# Mutating a minibinder against an Rpn family protein

A phenylalanine on one of the target's helices offers a broad, oily ring for a binder to lean on. The target is an Rpn family recombination-promoting nuclease/putative transposase from Lactobacillus pasteurii, possibly a single domain of it, and the binder is a 66-residue miniprotein. All structures and binding effects here are computed estimates, untested by experiment.

Target sequence: MAEKDKVEKLFFSHRDIFADVFNCCVFNGRQAVDSKKLVDSDTESQYSDHQNQHHTQFRDLVKGYQEGKRTLVLFGIENQSKVDSLMPARVLNYNISSYAKQFGSGADKLYPVMTIVLYFGQKRWKASRKLEDLFDLENFPELKQYMPKMEIKVVEV

Starting binder: MTKEEKLKALIEELRQAIKDFNRYDAEYDAAEEAGDDDGKDEAARKMLASLLVDIEKFAEILRLLD

This is the structural model for those sequences.
């Protein structure tokens, strides 16, 4: 059932390939991510809280970007085979979950979390990539400028 | 309450809101598999409501730590 998904997940789990995805798609070809500084994150990659595992969760492909013992960024890849109109909300929730863990560990300054979506589906990703588009503002369109804003990166493979 | 006690309470509230979002996400998936359009819409509304609590508690924690 998941042979194709397993092969794709294994391929993108390699540090060099993981780094290439972010360098290509987030950093516009600049070699910002050094694959030698990527480390698997046990906290984000464990099989706890499986309520959202049904959708191929980004916690399966999560790596910390480290300088010595200091984490500078947490990078995540969420694999998707179907268009998901709620993906901006799901990505933000996963990112906030990581920030909550940082607070729980005593952090007073957060390192950023950057999650991208790798989309392997046959149809174009036509759903909005912006969190603010999920709010029903038909009656008060002026309120859009005051909604929480986040844009996800979707890479159509 | 002390600053430390307020912080711990806020972190726990944030964790609970994340759990609520995850529960409604599972309900959305179940409704989608069942072809239950009304159930999907209700779960989506609950997911977004829980996300707004996540955002609020995250902001409250940052203000407390400032």

That ring is the target's Phe103. The binder meets it and the surrounding surface with two helices. Every mutation is in the binder, and each variant is compared with the incumbent, the best design so far.

## Leu14→Phe

Is Leu14→Phe predicted to weaken binding?

Result: Yes, severely. In helix 1, Leu14 rests against the target's Ile96 and Ala100. With phenylalanine, no reliable bound arrangement emerges. The ring is hydrophobic too, but probably too bulky and rigid for this spot. Leucine stays.

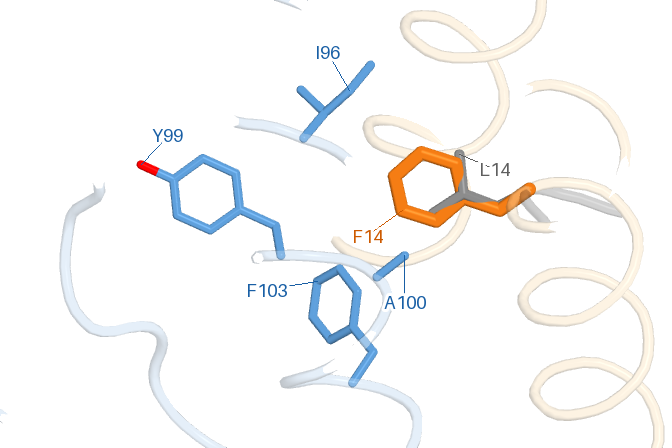
Leu14→Phe near the target's Ile96, Tyr99, Ala100 and Phe103, with the old side chain gray, the new one orange and target residues blue. The close-ups each come from a single predicted structure, whose polar contacts are dashed; the text counts only contacts that most of the models share.

## Ile61→Pro

Would the Ile61→Pro variant be expected to bind more weakly than the incumbent, or more strongly?

Result: Much more weakly, most likely. Ile61, in helix 2, lies against the target's Phe103, whereas the proline variant cannot be placed with confidence. Proline lacks the backbone NH that helical hydrogen bonding needs, so it may distort the helix as well as shrink the contact. It is dropped.

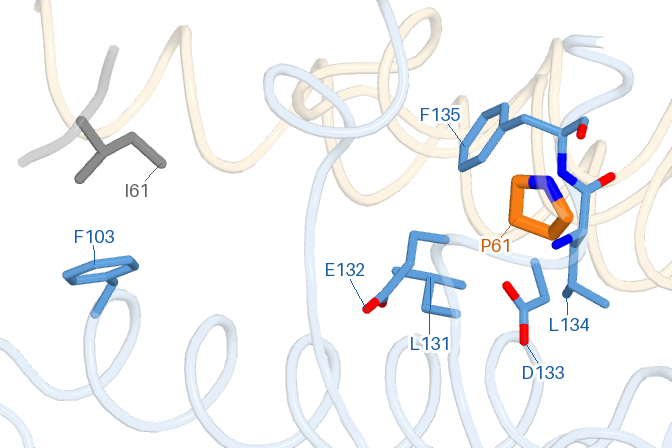
Ile61→Pro, overlaid on the earlier design's pose, with the target's Phe103, Leu131, Leu134 and Phe135.

## Ala26→Leu

Is the Ala26→Leu variant a predicted improvement over the incumbent?

Result: No, it is on par. Ala26, in helix 1, has no consistent contact with the target, and leucine only grazes the target's His54. So glancing a touch apparently buries too little surface to matter, and alanine remains.

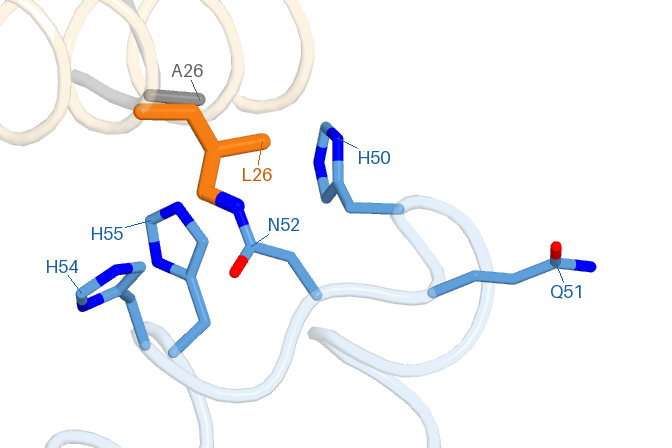
Ala26→Leu near the target's His50, Gln51, Asn52, His54 and His55.

## Lys19→Leu

Is Lys19→Leu bad news for predicted binding?

Result: No, it is neutral news. Neither side chain at this helix 1 position keeps hold of the target, which may be why trading a charge for a hydrophobic group matters so little. The incumbent stands.

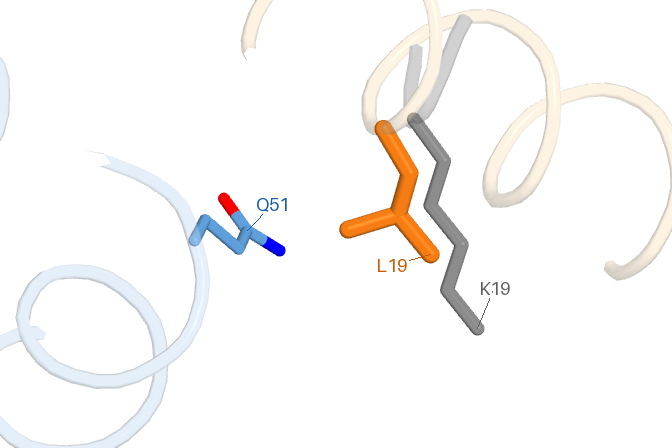
Lys19→Leu with the target's Gln51.

## Asn22→His

Does Asn22→His improve the modelled fit with the target?

Result: No, predicted binding worsens. Asn22 reaches from helix 1 to form a hydrogen bond with the target's Asn93, while the histidine variant has no dependable pose. Histidine can also form hydrogen bonds, but its larger ring probably cannot reproduce the geometry of the compact amide. Asparagine is kept.

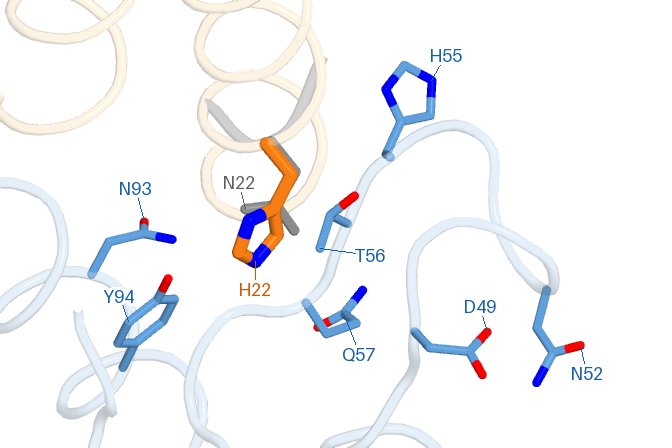
Asn22→His near the target's His55, Gln57, Asn93 and Tyr94.

## Ile18→Glu

Is Ile18→Glu favourable or unfavourable for computed binding?

Result: Strongly unfavourable. Ile18, in helix 1, sits against the target's Ile96 and Ser97, and glutamate leaves the complex without a convincing arrangement. A likely cause is the cost of pulling a charged group out of water where neither neighbour offers an opposite charge. The mutation is discarded.

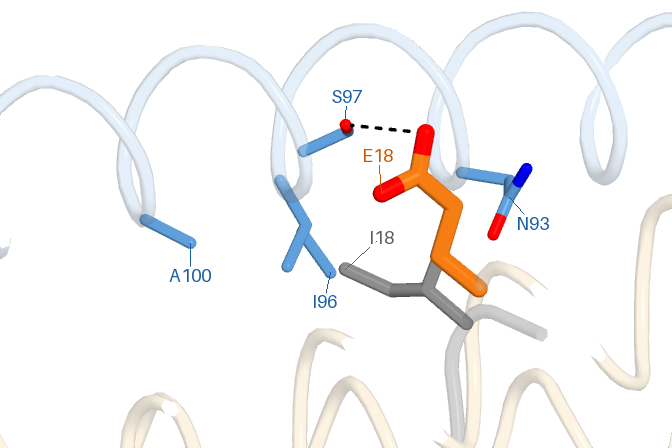
Ile18→Glu with the target's Asn93, Ile96, Ser97 and Ala100.

## Asp54→Ser

Should Asp54→Ser weaken binding, according to the prediction?

Result: No, it strengthens it. Aspartate and serine both touch the target's Ile96 from helix 2, so the partner is unchanged. The gain plausibly comes from removing a negative charge beside a hydrocarbon side chain, since a small neutral hydroxyl is cheaper to bury. This variant becomes the incumbent.

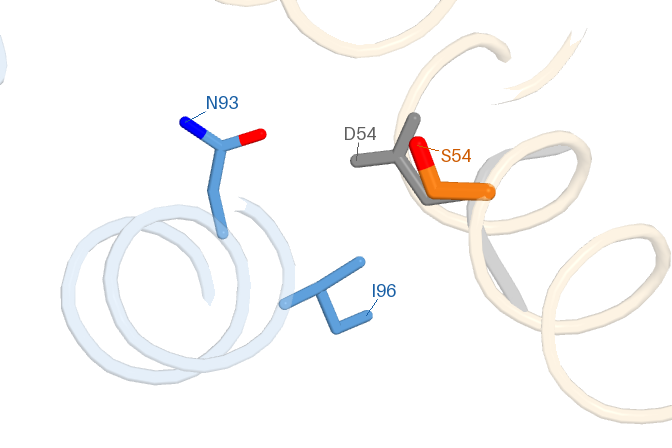
Asp54→Ser with the target's Asn93 and Ile96.

## Asp25→Ala/Ala26→Val

Would Asp25→Ala/Ala26→Val make predicted binding weaker or stronger?

Result: Stronger, most likely. In helix 1, Asp25 forms a salt bridge with the target's Arg90, which Ala25 merely brushes. Position 26 has no lasting target contact before or after. The binder's Asp29 also stops packing against the target's His55, though it still pairs with Arg90.

These losses do not explain a gain, and neither mutation can be credited alone. The Asp25 bridge is evidently dispensable in this setting. Both mutations are carried forward.

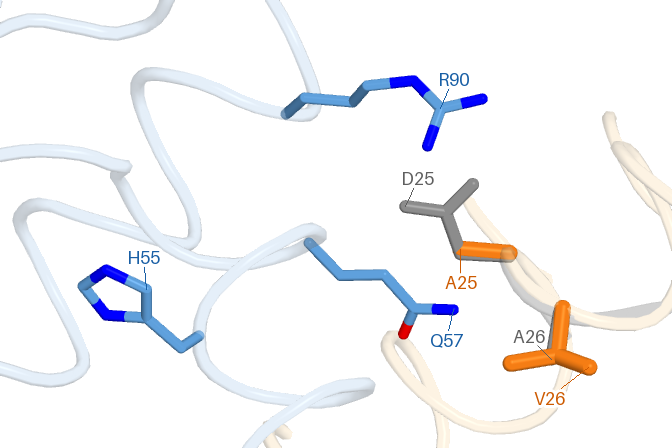
Asp25→Ala/Ala26→Val with the target's His55, Gln57 and Arg90.

## Phe21→Ile

Does the Phe21→Ile variant improve on the incumbent's modelled binding?

Result: No, it is a long step backward. Phe21, in helix 1, spans the target's Ala89, Arg90 and Asn93. With isoleucine the binder adopts a different pose, in which residue 21 meets the target's Asp20 instead. The broad, flat ring seems to seat the binder in a way that a smaller, branched side chain cannot. Phenylalanine stays.

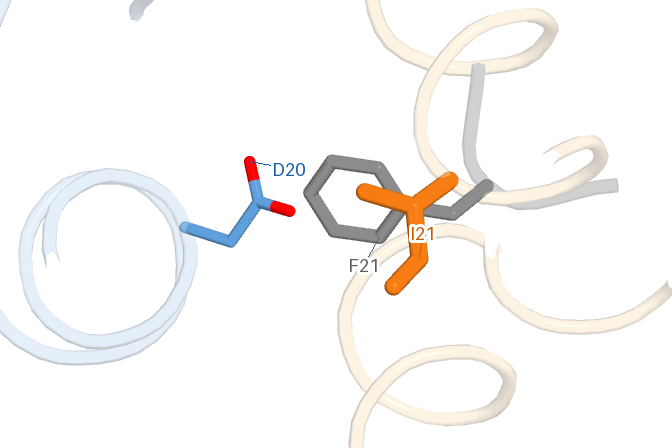
Phe21→Ile with the target's Asp20, the old binder overlaid on the new pose.

## Ile11→Leu

Frankly, does Ile11→Leu spell trouble for predicted binding?

Result: No, it looks neutral. Ile11, in helix 1, touches the target's Phe103, and leucine touches both Phe103 and Ala100. The two side chains are equal in size and similarly hydrophobic, so they probably cover the area about equally well. The incumbent keeps isoleucine.

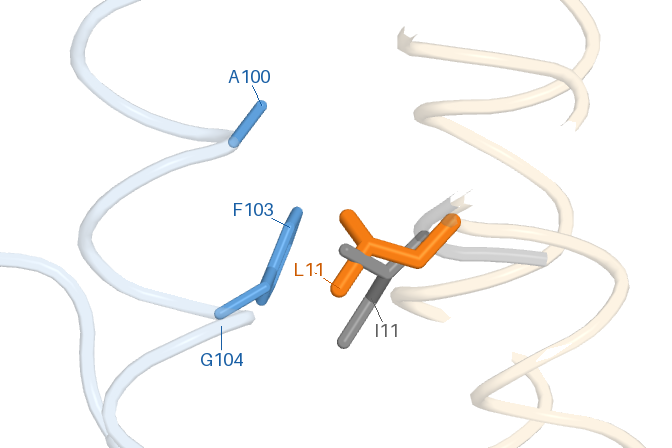
Ile11→Leu with the target's Ala100, Phe103 and Gly104.

## Glu56→Asp

Does Glu56→Asp make the binder a better match for the target?

Result: Yes, computed binding improves. This helix 2 side chain shortens while keeping its charge, and neither version engages the target consistently. The contacts offer no explanation for the gain. Asp56 joins the incumbent.

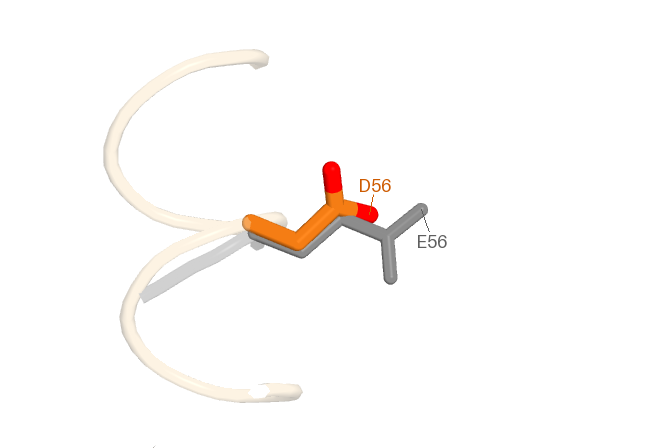
Asp56 in place of the binder's Glu56, with no target residue near enough to draw.

## Asp29→Glu

Does the prediction count Asp29→Glu as favourable or unfavourable?

Result: Unfavourable, by a wide margin. Asp29, in helix 1, forms a salt bridge with the target's Arg90 while lying near the target's similarly charged Asp84. Glutamate retains the bridge and avoids that close approach, so the contacts do not account for the decline. Perhaps the longer side chain holds the bridge in a poorer geometry. Aspartate remains.

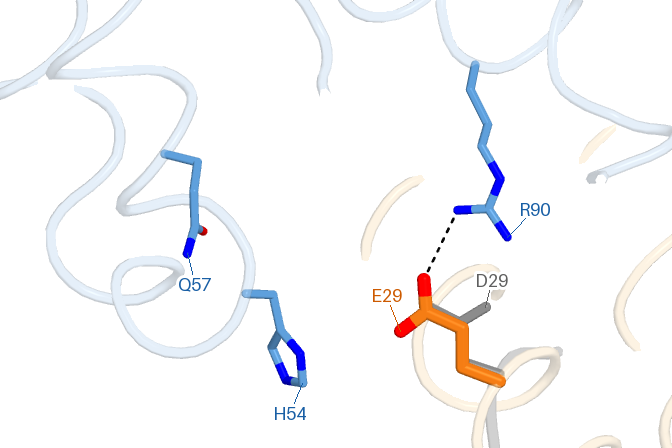
Asp29→Glu with the target's His54, Gln57 and Arg90.

## Ile18→Leu/Ser54→Asp

Is Ile18→Leu/Ser54→Asp expected to weaken binding?

Result: Yes, greatly. Leu18 meets the target's Ile96 and Ser97 from helix 1, just as isoleucine does, and residue 54 still touches Ile96 from helix 2. Restoring a charge there reverses an earlier gain and may well contribute. Leucine's different branching could also fit less snugly, but the two effects cannot be separated. Neither mutation is kept.

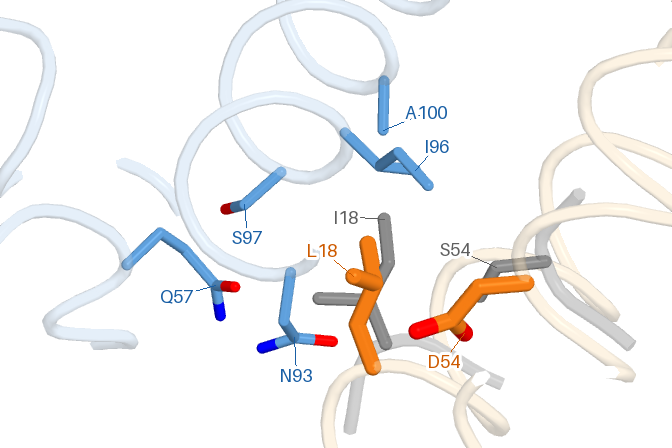
Ile18→Leu/Ser54→Asp with the target's Asn93, Ile96, Ser97 and Ala100.

## Ile61→Ser

Would the modelled Ile61→Ser variant hold the target more loosely than the incumbent, or more tightly?

Result: More loosely, most likely. Serine still reaches the target's Phe103 from helix 2, and the binder's Leu62 gains a contact with the target's Leu110. A small polar group presumably covers the aromatic ring less well than isoleucine does. Together with the proline variant, this suggests that position 61 needs a sizeable hydrophobic residue compatible with a helix. Isoleucine stays.

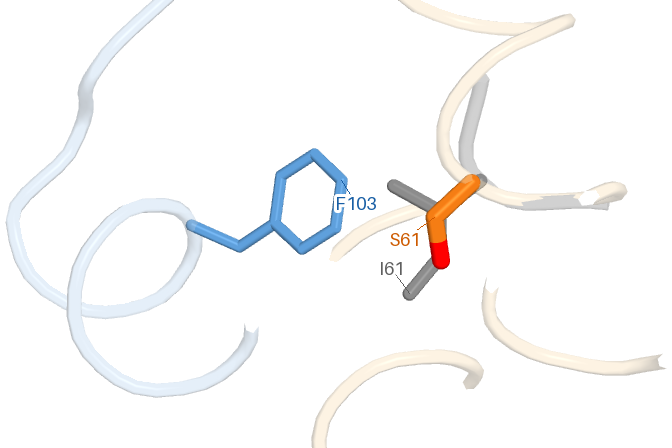
Ile61→Ser with the target's Phe103.

## Leu48→Glu

Is the Leu48→Glu variant an advance in predicted binding?

Result: No, it is a major setback. Leu48, in helix 2, nestles against the target's Leu134. Glutamate gives up that contact and only skims the target's Leu86. Two leucines can shield each other from water, whereas a carboxylate probably finds nothing on this patch to repay lost hydration. The incumbent is unchanged.

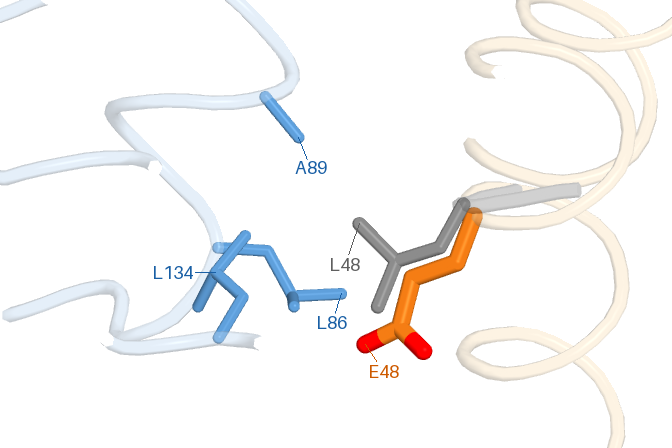
Leu48→Glu with the target's Leu86, Ala89 and Leu134.

## Lys46→Gly

Is Lys46→Gly bad news for computed binding?

Result: No, good news: it rises. Neither lysine nor glycine at this helix 2 position has a persistent target contact, leaving the gain unexplained. Glycine usually destabilises helices, so this makes a poor general rule. The variant becomes the incumbent.

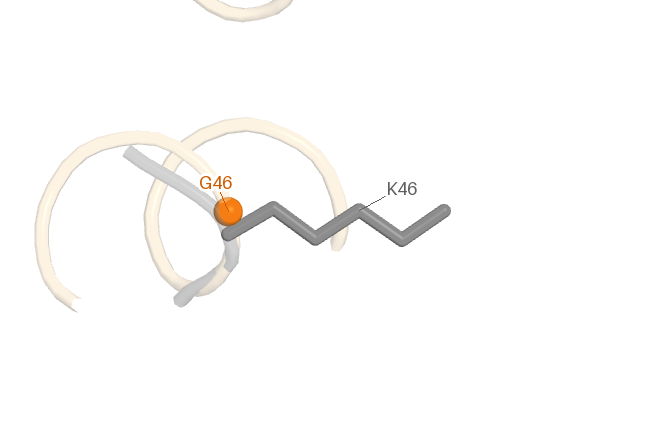
Lys46→Gly, with no target residue near enough to draw.

## Phe21→Met/Leu52→Phe

Does Phe21→Met/Leu52→Phe improve complementarity with the target?

Result: No, predicted binding worsens sharply. In the incumbent, Phe21 of helix 1 covers the target's Ala89, Arg90 and Asn93, while Leu52 of helix 2 meets the target's Phe135. The variant yields no trustworthy pose. Losing the ring at 21 is a plausible cause, given the isoleucine result, but added bulk at 52 could also be responsible. Both mutations are discarded.

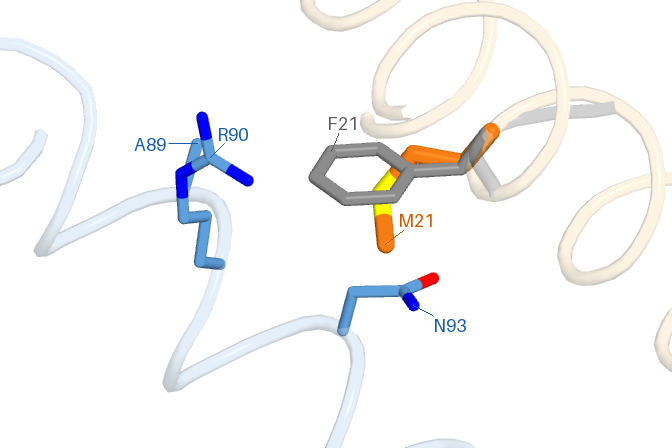
Phe21→Met, overlaid on the earlier design's pose, with the target's Ala89, Arg90 and Asn93.

## The resulting design

The best design overall carries Asp25→Ala/Ala26→Val/Lys46→Gly/Asp54→Ser/Glu56→Asp. It is predicted to bind far better than the starting binder, with a confidently modelled interface.

Final binder: MTKEEKLKALIEELRQAIKDFNRYAVEYDAAEEAGDDDGKDEAARGMLASLLVSIDKFAEILRLLD

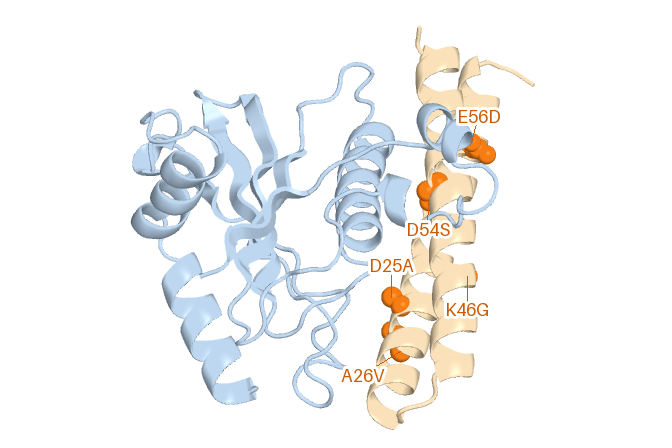
The whole final complex, with the target pale blue, the binder pale orange and side chains that differ from the start as orange spheres.

## What this target wants

The predictions favour a largely hydrophobic face with closely matched shapes. The binder's Ile11, Phe58, Ile61, Leu62 and Leu65 surround the target's Phe103, with leucine also tolerated at 11. The binder's Leu14 and Ile18 cover the target's Ile96, where small, neutral Ser54 is preferred to aspartate. The binder's Leu48, Leu51, Leu52 and Ile55 meet the patch formed by the target's Leu92, Leu134, Phe135 and Pro148.

Around the target's Arg90 and Asn93, the predictions favour an aromatic ring at binder position 21, asparagine at 22 for its hydrogen bond, and aspartate rather than glutamate at 29 for the salt bridge. A second acid at 25 appears unnecessary.

They argue against negative charges at binder positions 18, 48 and 54, a bulky ring at 14, and proline or serine at 61. Gains at 46 and 56 suggest that positions away from the target are worth exploring, though the contacts give no rule for choosing them.